# Side-chain replacements in a minibinder against a SnoaL-like domain

A loop tyrosine is the landmark of this site, standing beside a stretch of β-sheet that mixes hydrophobic side chains with arginines. The target is a SnoaL-like domain-containing protein from Candidatus Marinimicrobia, and the binder has 70 residues. All structures and outcomes described here are predictions of a structural model, plausible but untested by experiment.

Target sequence: MTPIRMARVETGVRVIIQLIECFNRHDADKMTDLFSENVTLDDFSGSTYTGRDSVVVFFSEIFQKNPEMILETEELVGYGYRCTLRWNIKQDKKSDVSHCKRGLTLFLVRGDQICEINSYAKLRLRD

Starting binder sequence: MSRVERYPDGSVNVYNEEDRLVLFIYLRKDEEGNYLIVYELHEDGRVTRHEHRISREEVEDMGVDPEEVR

The predicted pose of the binder on its target:
Amino acid sequence: MTPIRMARVETGVRVIIQLIECFNRHDADKMTDLFSENVTLDDFSGSTYTGRDSVVVFFSEIFQKNPEMILETEELVGYGYRCTLRWNIKQDKKSDVSHCKRGLTLFLVRGDQICEINSYAKLRLRD
Amino acid sequence: MSRVERYPDGSVNVYNEEDRLVLFIYLRKDEEGNYLIVYELHEDGRVTRHEHRISREEVEDMGVDPEEVR
């Protein structure tokens, strides 16, 4: 992989790491800087959100409904302009997890901004 | 720690901390010649597949010769 392609992958991964940090601080307003103007988000329920403001509202509402929610990274992999995040979500960082949601989110990152978000999730009982 | 292996054909294998394949990423063409990036999520012998159409330019940016994409 050439230095230019490696730098592109590193940039995309860094942007997603920043997104995860904002997610875990429940700081939807800070996420604004990470999204392109025309960003799209397909959530795992089948709804699509278009535009930076709409996507920020989506995250803000999730944080309001889930004030102790924490996302943990399983793997984060960059490939060209694409980033792939395998994750799990705990509803409460202090209690034993009896249920957690697991998923996969695919990102397109161009010019250090997130342009597309496609999330897939399933409920997983503790194995 | 998870481990990522990248291959000259542009495929990527992702292994979890137990050294099991969890994600396989590769490039393909559809019947009409459009380029696709394909994600295979591997879990307990099951595979869930997701595809996204990508441009020829994105294939080149990944370091893959578009003429060699199957």
């Amino acid at each position: 992989m050439t230095p230019i392609r490696m730098a592109r992958v590193e940039t995309g991964v860094r942007v997603i790491i920043q997104l995860i940090e904002c997610f875990n601080r429940h700081d939807a307003d800070k996420m604004t800087d990470l999204f392109s103007e025309n960003v799209t988000l397909d959530d795992f329920s089948g709804s699509t959100y278009t535009g930076r403001d709409s996507v920020v509202v989506f995250f803000s509402e999730i944080f309001q409904k889930n004030p102790e929610m924490i996302l943990e990274t399983e793997e984060l992999v960059g490939y060209g302009y694409r980033c792939t995040l395998r994750w799990n979500i705990k509803q409460d960082k202090k209690s034993d997890v009896s249920h957690c949601k697991r998923g996969l989110t695919l990102f397109l990152v161009r010019g250090d901004q997130i342009c597309e978000i496609n999330s897939y999730a399933k409920l997983r009982l503790r194995d | 720690m998870s481990r990522v292996e990248r291959y000259p054909d542009g495929s990527v294998n992702v292994y979890n901390e137990e050294d099991r394949l969890v994600l396989f990423i590769y490039l393909r063409k559809d019947e009409e010649g459009n380029y696709l990036i394909v994600y295979e999520l591997h879990e307990d012998g099951r595979v869930t597949r997701h595809e996204h159409r990508i441009s020829r330019e994105e294939v080149e940016d990944m370091g893959v010769d578009p003429e060699e994409v199957r």

The binder initially meets the target with five strands, a loop and a helix, and the landmark tyrosine is target Y79. Each variant carries one or two replacements in the binder and is compared with the running best, which at first is the starting design.

## 1. R53Y and E58Q

Binder R53, on strand 5, only grazes target R82. Binder E58, on the helix, forms a salt bridge with that arginine and packs against target Y81. Of the two designs, the running best is predicted to be the better binder by far.

The variant has no reliable pose, so no new contacts can be assigned. Glutamine keeps the shape of glutamate without its charge, which may weaken the pairing with target R82, although R53Y could also contribute.

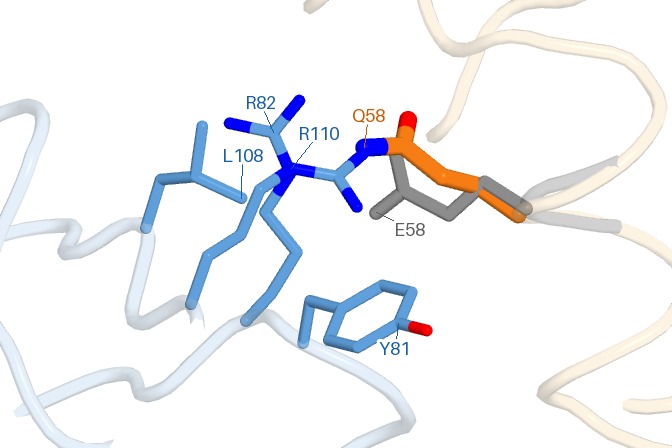
E58Q, overlaid on the earlier pose near target Y81 and R82, with the old side chain gray, the new one orange and target residues blue. Dashes in these pictures mark polar contacts in a single prediction; only those that persist from model to model count as bonds in the text.

## 2. R6M and E58T

Binder R6, on strand 1, hydrogen-bonds to the backbone of target G78, and E58 pairs with target R82. Under these replacements, predicted affinity drops steeply.

The model cannot place the variant with confidence. Threonine is too short and too neutral to reproduce the salt bridge, a plausible cause that cannot be separated from the effect of R6M.

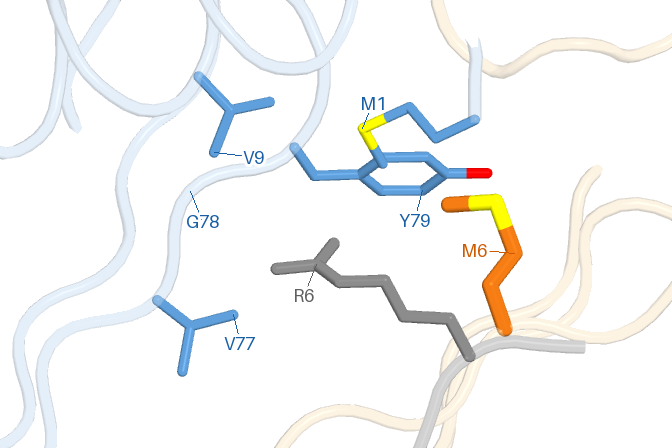
R6M, overlaid on the earlier pose near target M1, G78 and Y79.

## 3. D61T and M62F

In the helix, binder D61 hydrogen-bonds through its backbone to target R5, packs against target R8 and Y81, and also hydrogen-bonds to the latter. Binder M62 rests on target Y79. Introducing the pair lowers the computed affinity.

F62 reaches target Y79, G80 and R82, whereas T61 retains only the packing on target Y81. The wider reach of the ring may fail to repay the lost polar contacts, though neither replacement is tested alone.

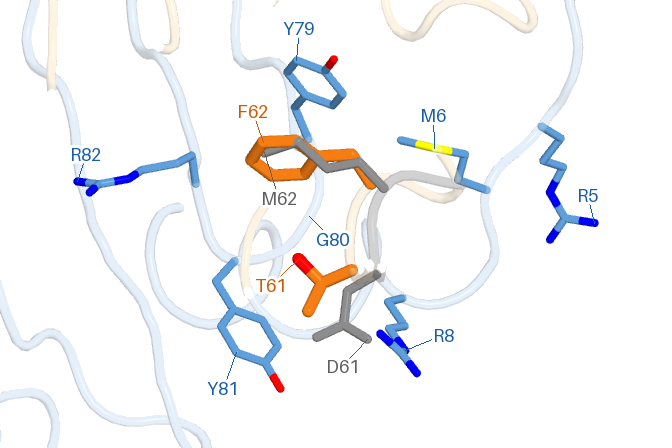
D61T and M62F with target R5, R8 and Y79 through R82.

## 4. I37W and E58M

Binder I37, on strand 4, lies against target Y79, while E58 supplies the salt bridge to target R82. The variant's modelled grip on the target is much looser than before.

No dependable complex emerges. Methionine offers length but no charge to the arginine, and tryptophan may crowd the tyrosine; either could account for the result.

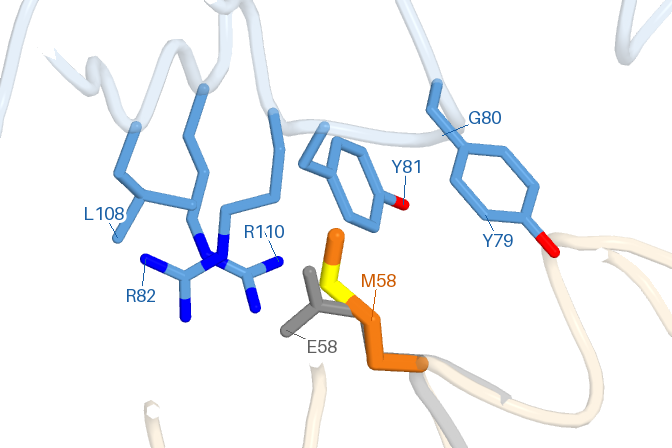
E58M, overlaid on the earlier pose near target Y79, Y81 and R82.

## 5. R6K and S11A

Binder R6 bonds to the backbone of target G78, and S11, on strand 2, just brushes target Y79. With these replacements, the binder is expected to bind less strongly.

K6 keeps the hydrogen bond and A11 remains marginal, so the local contacts do not explain the decline. Farther away, binder E43 loses its salt bridge with target R102.

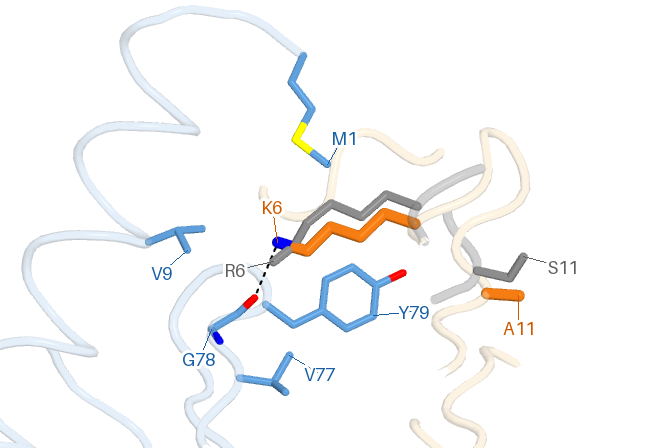
R6K and S11A with target M1, G78 and Y79.

## 6. H42F and H50Y

Binder H42, on strand 4, has no persistent target contact, and H50, on strand 5, packs against target Y120. The variant is predicted to bind more avidly than the running best, and both replacements are carried forward.

Y50 touches target L104 as well as Y120, while F42 stays out of contact. Elsewhere, binder V22 gains packing on target E75 and binder I37 leaves target Y79. The larger ring at position 50 plausibly covers more hydrophobic surface, but an indirect contribution from F42 cannot be excluded.

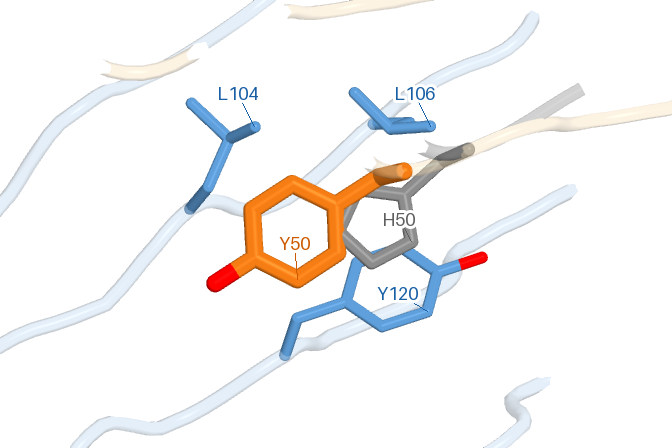
H50Y with target L104, L106 and Y120.

## 7. I25Q and E58R

Binder I25, on strand 3, packs against target Y79, and E58 both packs and pairs with target R82. Between the variant and the running best, the prediction strongly favors the running best.

The variant's placement is uncertain. Both changes look chemically unfavorable: one puts a positive charge opposite an arginine, and the other substitutes a polar amide for a hydrophobic contact.

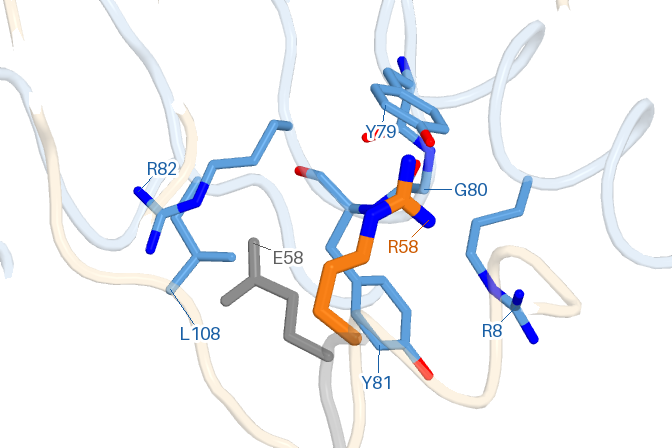
E58R, overlaid on the earlier pose near target R8, Y81 and R82.

## 8. E43N and D61N

In the running best, the binder's loop residue E43 forms a salt bridge with target R86. Binder D61 makes backbone hydrogen bonds to target R5 and R8 and packs on target Y81. With both acids replaced, computed affinity goes down.

N43 scarcely reaches target R86. N61 contacts target G80 and Y81, bonding to the latter's backbone, but loses both arginines. Binder E57 gains a salt bridge with target R110, while binder R6, V22 and E58 each lose a packing contact. Removing two negative charges from a basic surface is a likely cause.

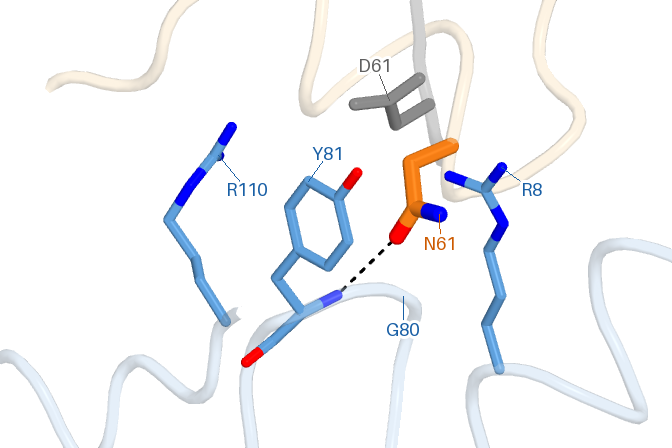
D61N with target R8, G80, Y81 and R110.

## 9. R6Y

Binder R6 packs on target M1 and hydrogen-bonds to the backbone of target G78. Introducing R6Y raises the predicted affinity, and the variant becomes the running best.

Y6 preserves both interactions and adds packing against target Y79, although binder E58 loses its packing on target R82. The gain probably comes from the added aromatic contact, which lysine at this position did not provide.

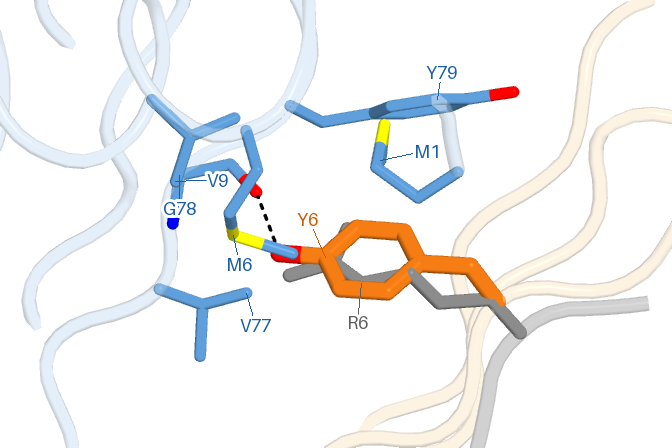
R6Y with target M1, G78 and Y79.

## 10. E58S and E60A

Binder E58 holds its salt bridge with target R82, whereas nearby E60 has only slight contact with target R5. The variant's predicted hold on the target is far weaker than before.

S58 hardly meets the arginine, and A60 makes a backbone hydrogen bond to target R5. Hydrogen bonds from binder H52 to target R82 and from binder D61 to target R8 disappear. The missing salt bridge is the likeliest explanation, in line with the earlier variants at position 58.

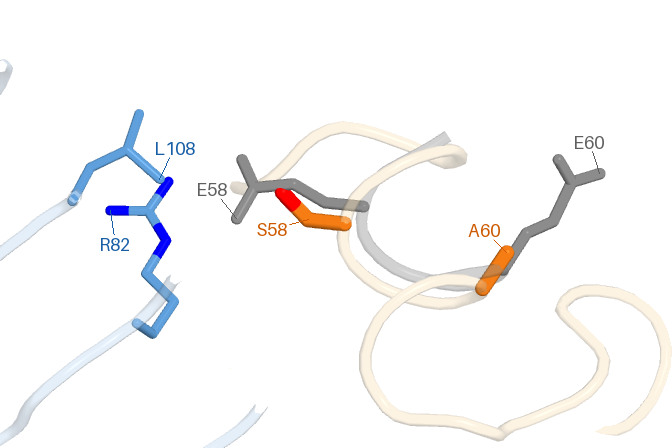
E58S and E60A with target R82 and L108.

## 11. E43Q and E58R

Binder E43 now forms salt bridges with target R86, R102 and K122, and E58 with target R82. If both are replaced in this way, the binder is expected to bind far less strongly.

The model finds no convincing arrangement. Neutralizing one acid and reversing the other presumably undermines two separate charged anchors.

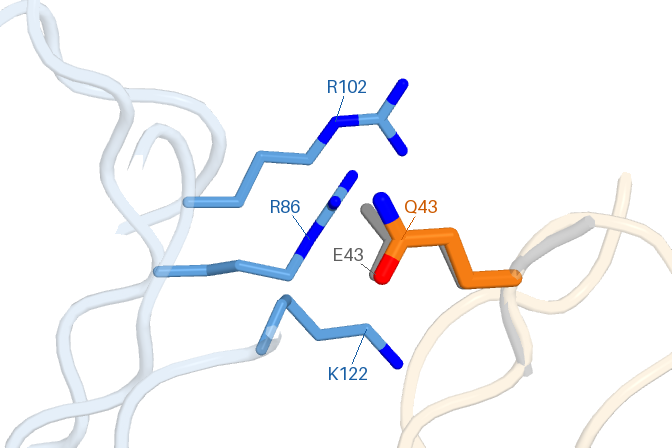
E43Q, overlaid on the earlier pose near target R86, R102 and K122.

## 12. E43I

Binder E43 pairs with the same basic cluster and also packs against target R102. The E43I variant is likely, by the model, to bind much less avidly than the running best.

I43 keeps only a glancing contact with target R86, and renewed packing of binder E58 on target R82 does not compensate. This single replacement isolates position 43, and suggests that its negative charge matters in this pose.

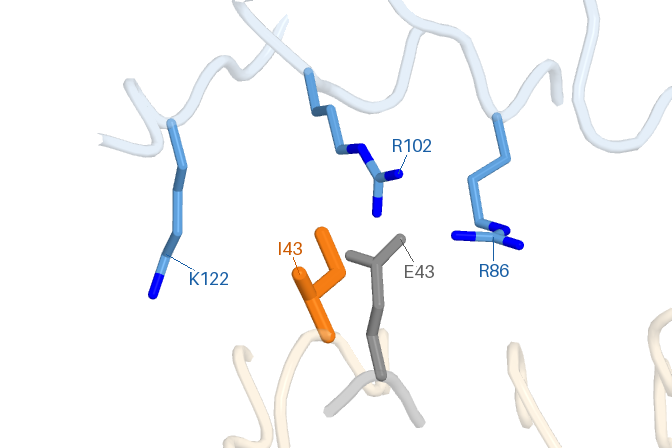
E43I with target R86, R102 and K122.

## 13. E68A

Binder E68 lies in a loop near the C-terminus, without lasting target contact. Of the variant and the running best, neither is predicted to be clearly the better binder, and the replacement is not kept.

A68 is equally uninvolved. Losing an acid seems to matter little when it has no partner on the target.

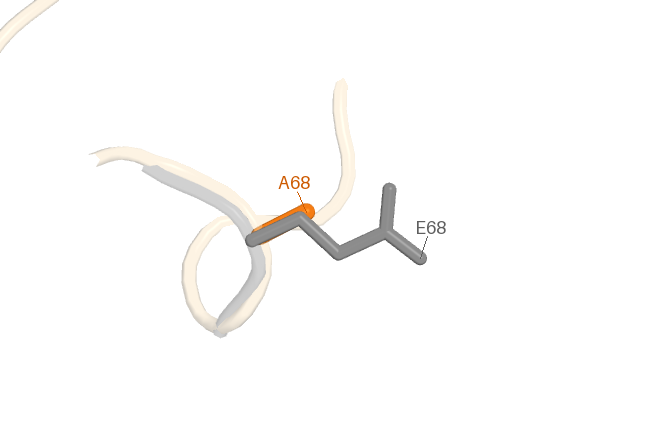
E68A, with no target residue close enough to be drawn.

## 14. V38I

Binder V38, on strand 4, makes no consistent contact with the target. Under V38I, modelled affinity holds about steady, and the running best is retained.

I38 also stays clear of the target, so its extra methylene apparently has no target surface to cover.

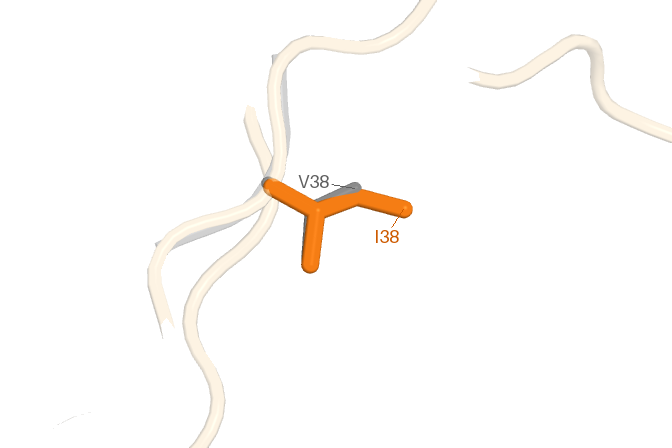
V38I, with no target residue close enough to be drawn.

## 15. V38I and Y39E

Binder V38 is out of contact, while its neighbor Y39 packs against target T84 and L106. Introducing the two replacements increases the predicted affinity, and both are carried forward.

The positions exchange roles: I38 packs on target L106, and E39 has no stable contact. Binder L36 gains target Y79, and binder V22 and L23 gain target R86. Binder G10 loses its backbone bond to target Y79, and binder L41 and E43 lose packing on target R86 and R102, respectively.

Because neighboring side chains on a strand point in opposite directions, this pattern suggests that strand 4 shifts to present its other face, perhaps because glutamate prefers solvent. V38I alone changed little, so the gain appears to require Y39E, by itself or together with the isoleucine.

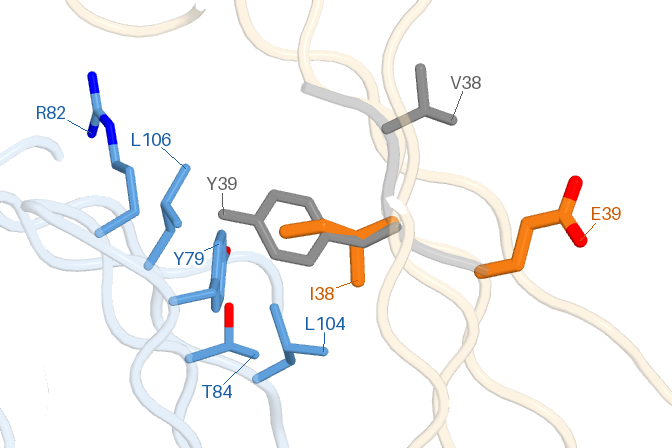
V38I and Y39E with target Y79, T84, L104 and L106.

## 16. I54V

Binder I54, in the loop before the helix, only skims target R82. The variant's computed grip is far looser than before, and the replacement is discarded.

No trustworthy pose is obtained, and so slight a contact does not explain the loss. Isoleucine may help position the helix within the binder, but this is conjecture.

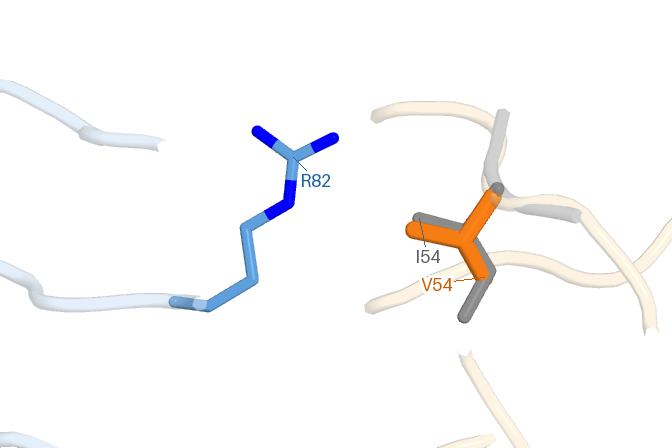
I54V, overlaid on the earlier pose near target R82.

## The final design

The best design overall is variant 15, carrying R6Y, V38I, Y39E, H42F and H50Y. It is predicted to bind far better than the starting design, and its interface is modelled with confidence.

Final binder sequence: MSRVEYYPDGSVNVYNEEDRLVLFIYLRKDEEGNYLIIEELFEDGRVTRYEHRISREEVEDMGVDPEEVR

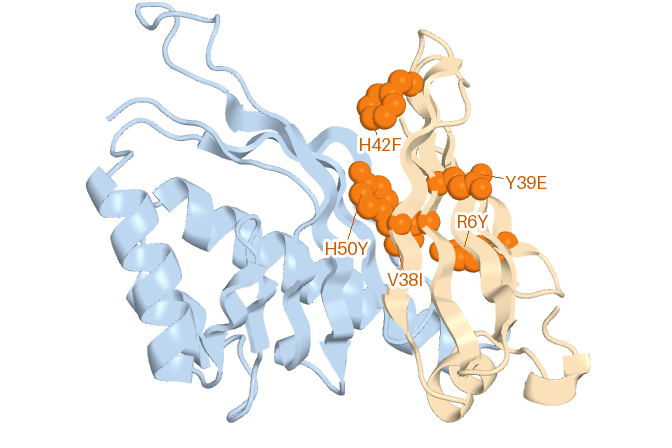
The final complex, with the target pale blue, the binder pale orange and side chains that differ from the start as orange spheres.

## What the predictions favor at this site

The predictions favor hydrophobic and aromatic cover for the target's nonpolar surface. Binder Y6, V12, I25, L36 and M62 surround target Y79, with Y6 also bonding to the backbone of target G78. Binder V4 and V14 cover target V77, binder L36, I38 and H52 meet target L106, and binder Y50 spans target L104 and Y120.

The target's arginines favor acidic partners. Binder E58 pairs with target R82, and every variant replacing it fares far worse, although each also carries a second change. Binder D61 engages target R5, R8 and Y81, and binder E57 pairs with target R110. Target R86 and R102 pair with binder E43 in earlier designs and with binder E40 in the final one, where binder F42 also packs on target R102.

The predictions argue against neutralizing or reversing the acids that face these arginines, and against shortening binder I54 despite its slight contact. They favor a glutamate at binder position 39, off the interface, in combination with an isoleucine at position 38 that faces the target.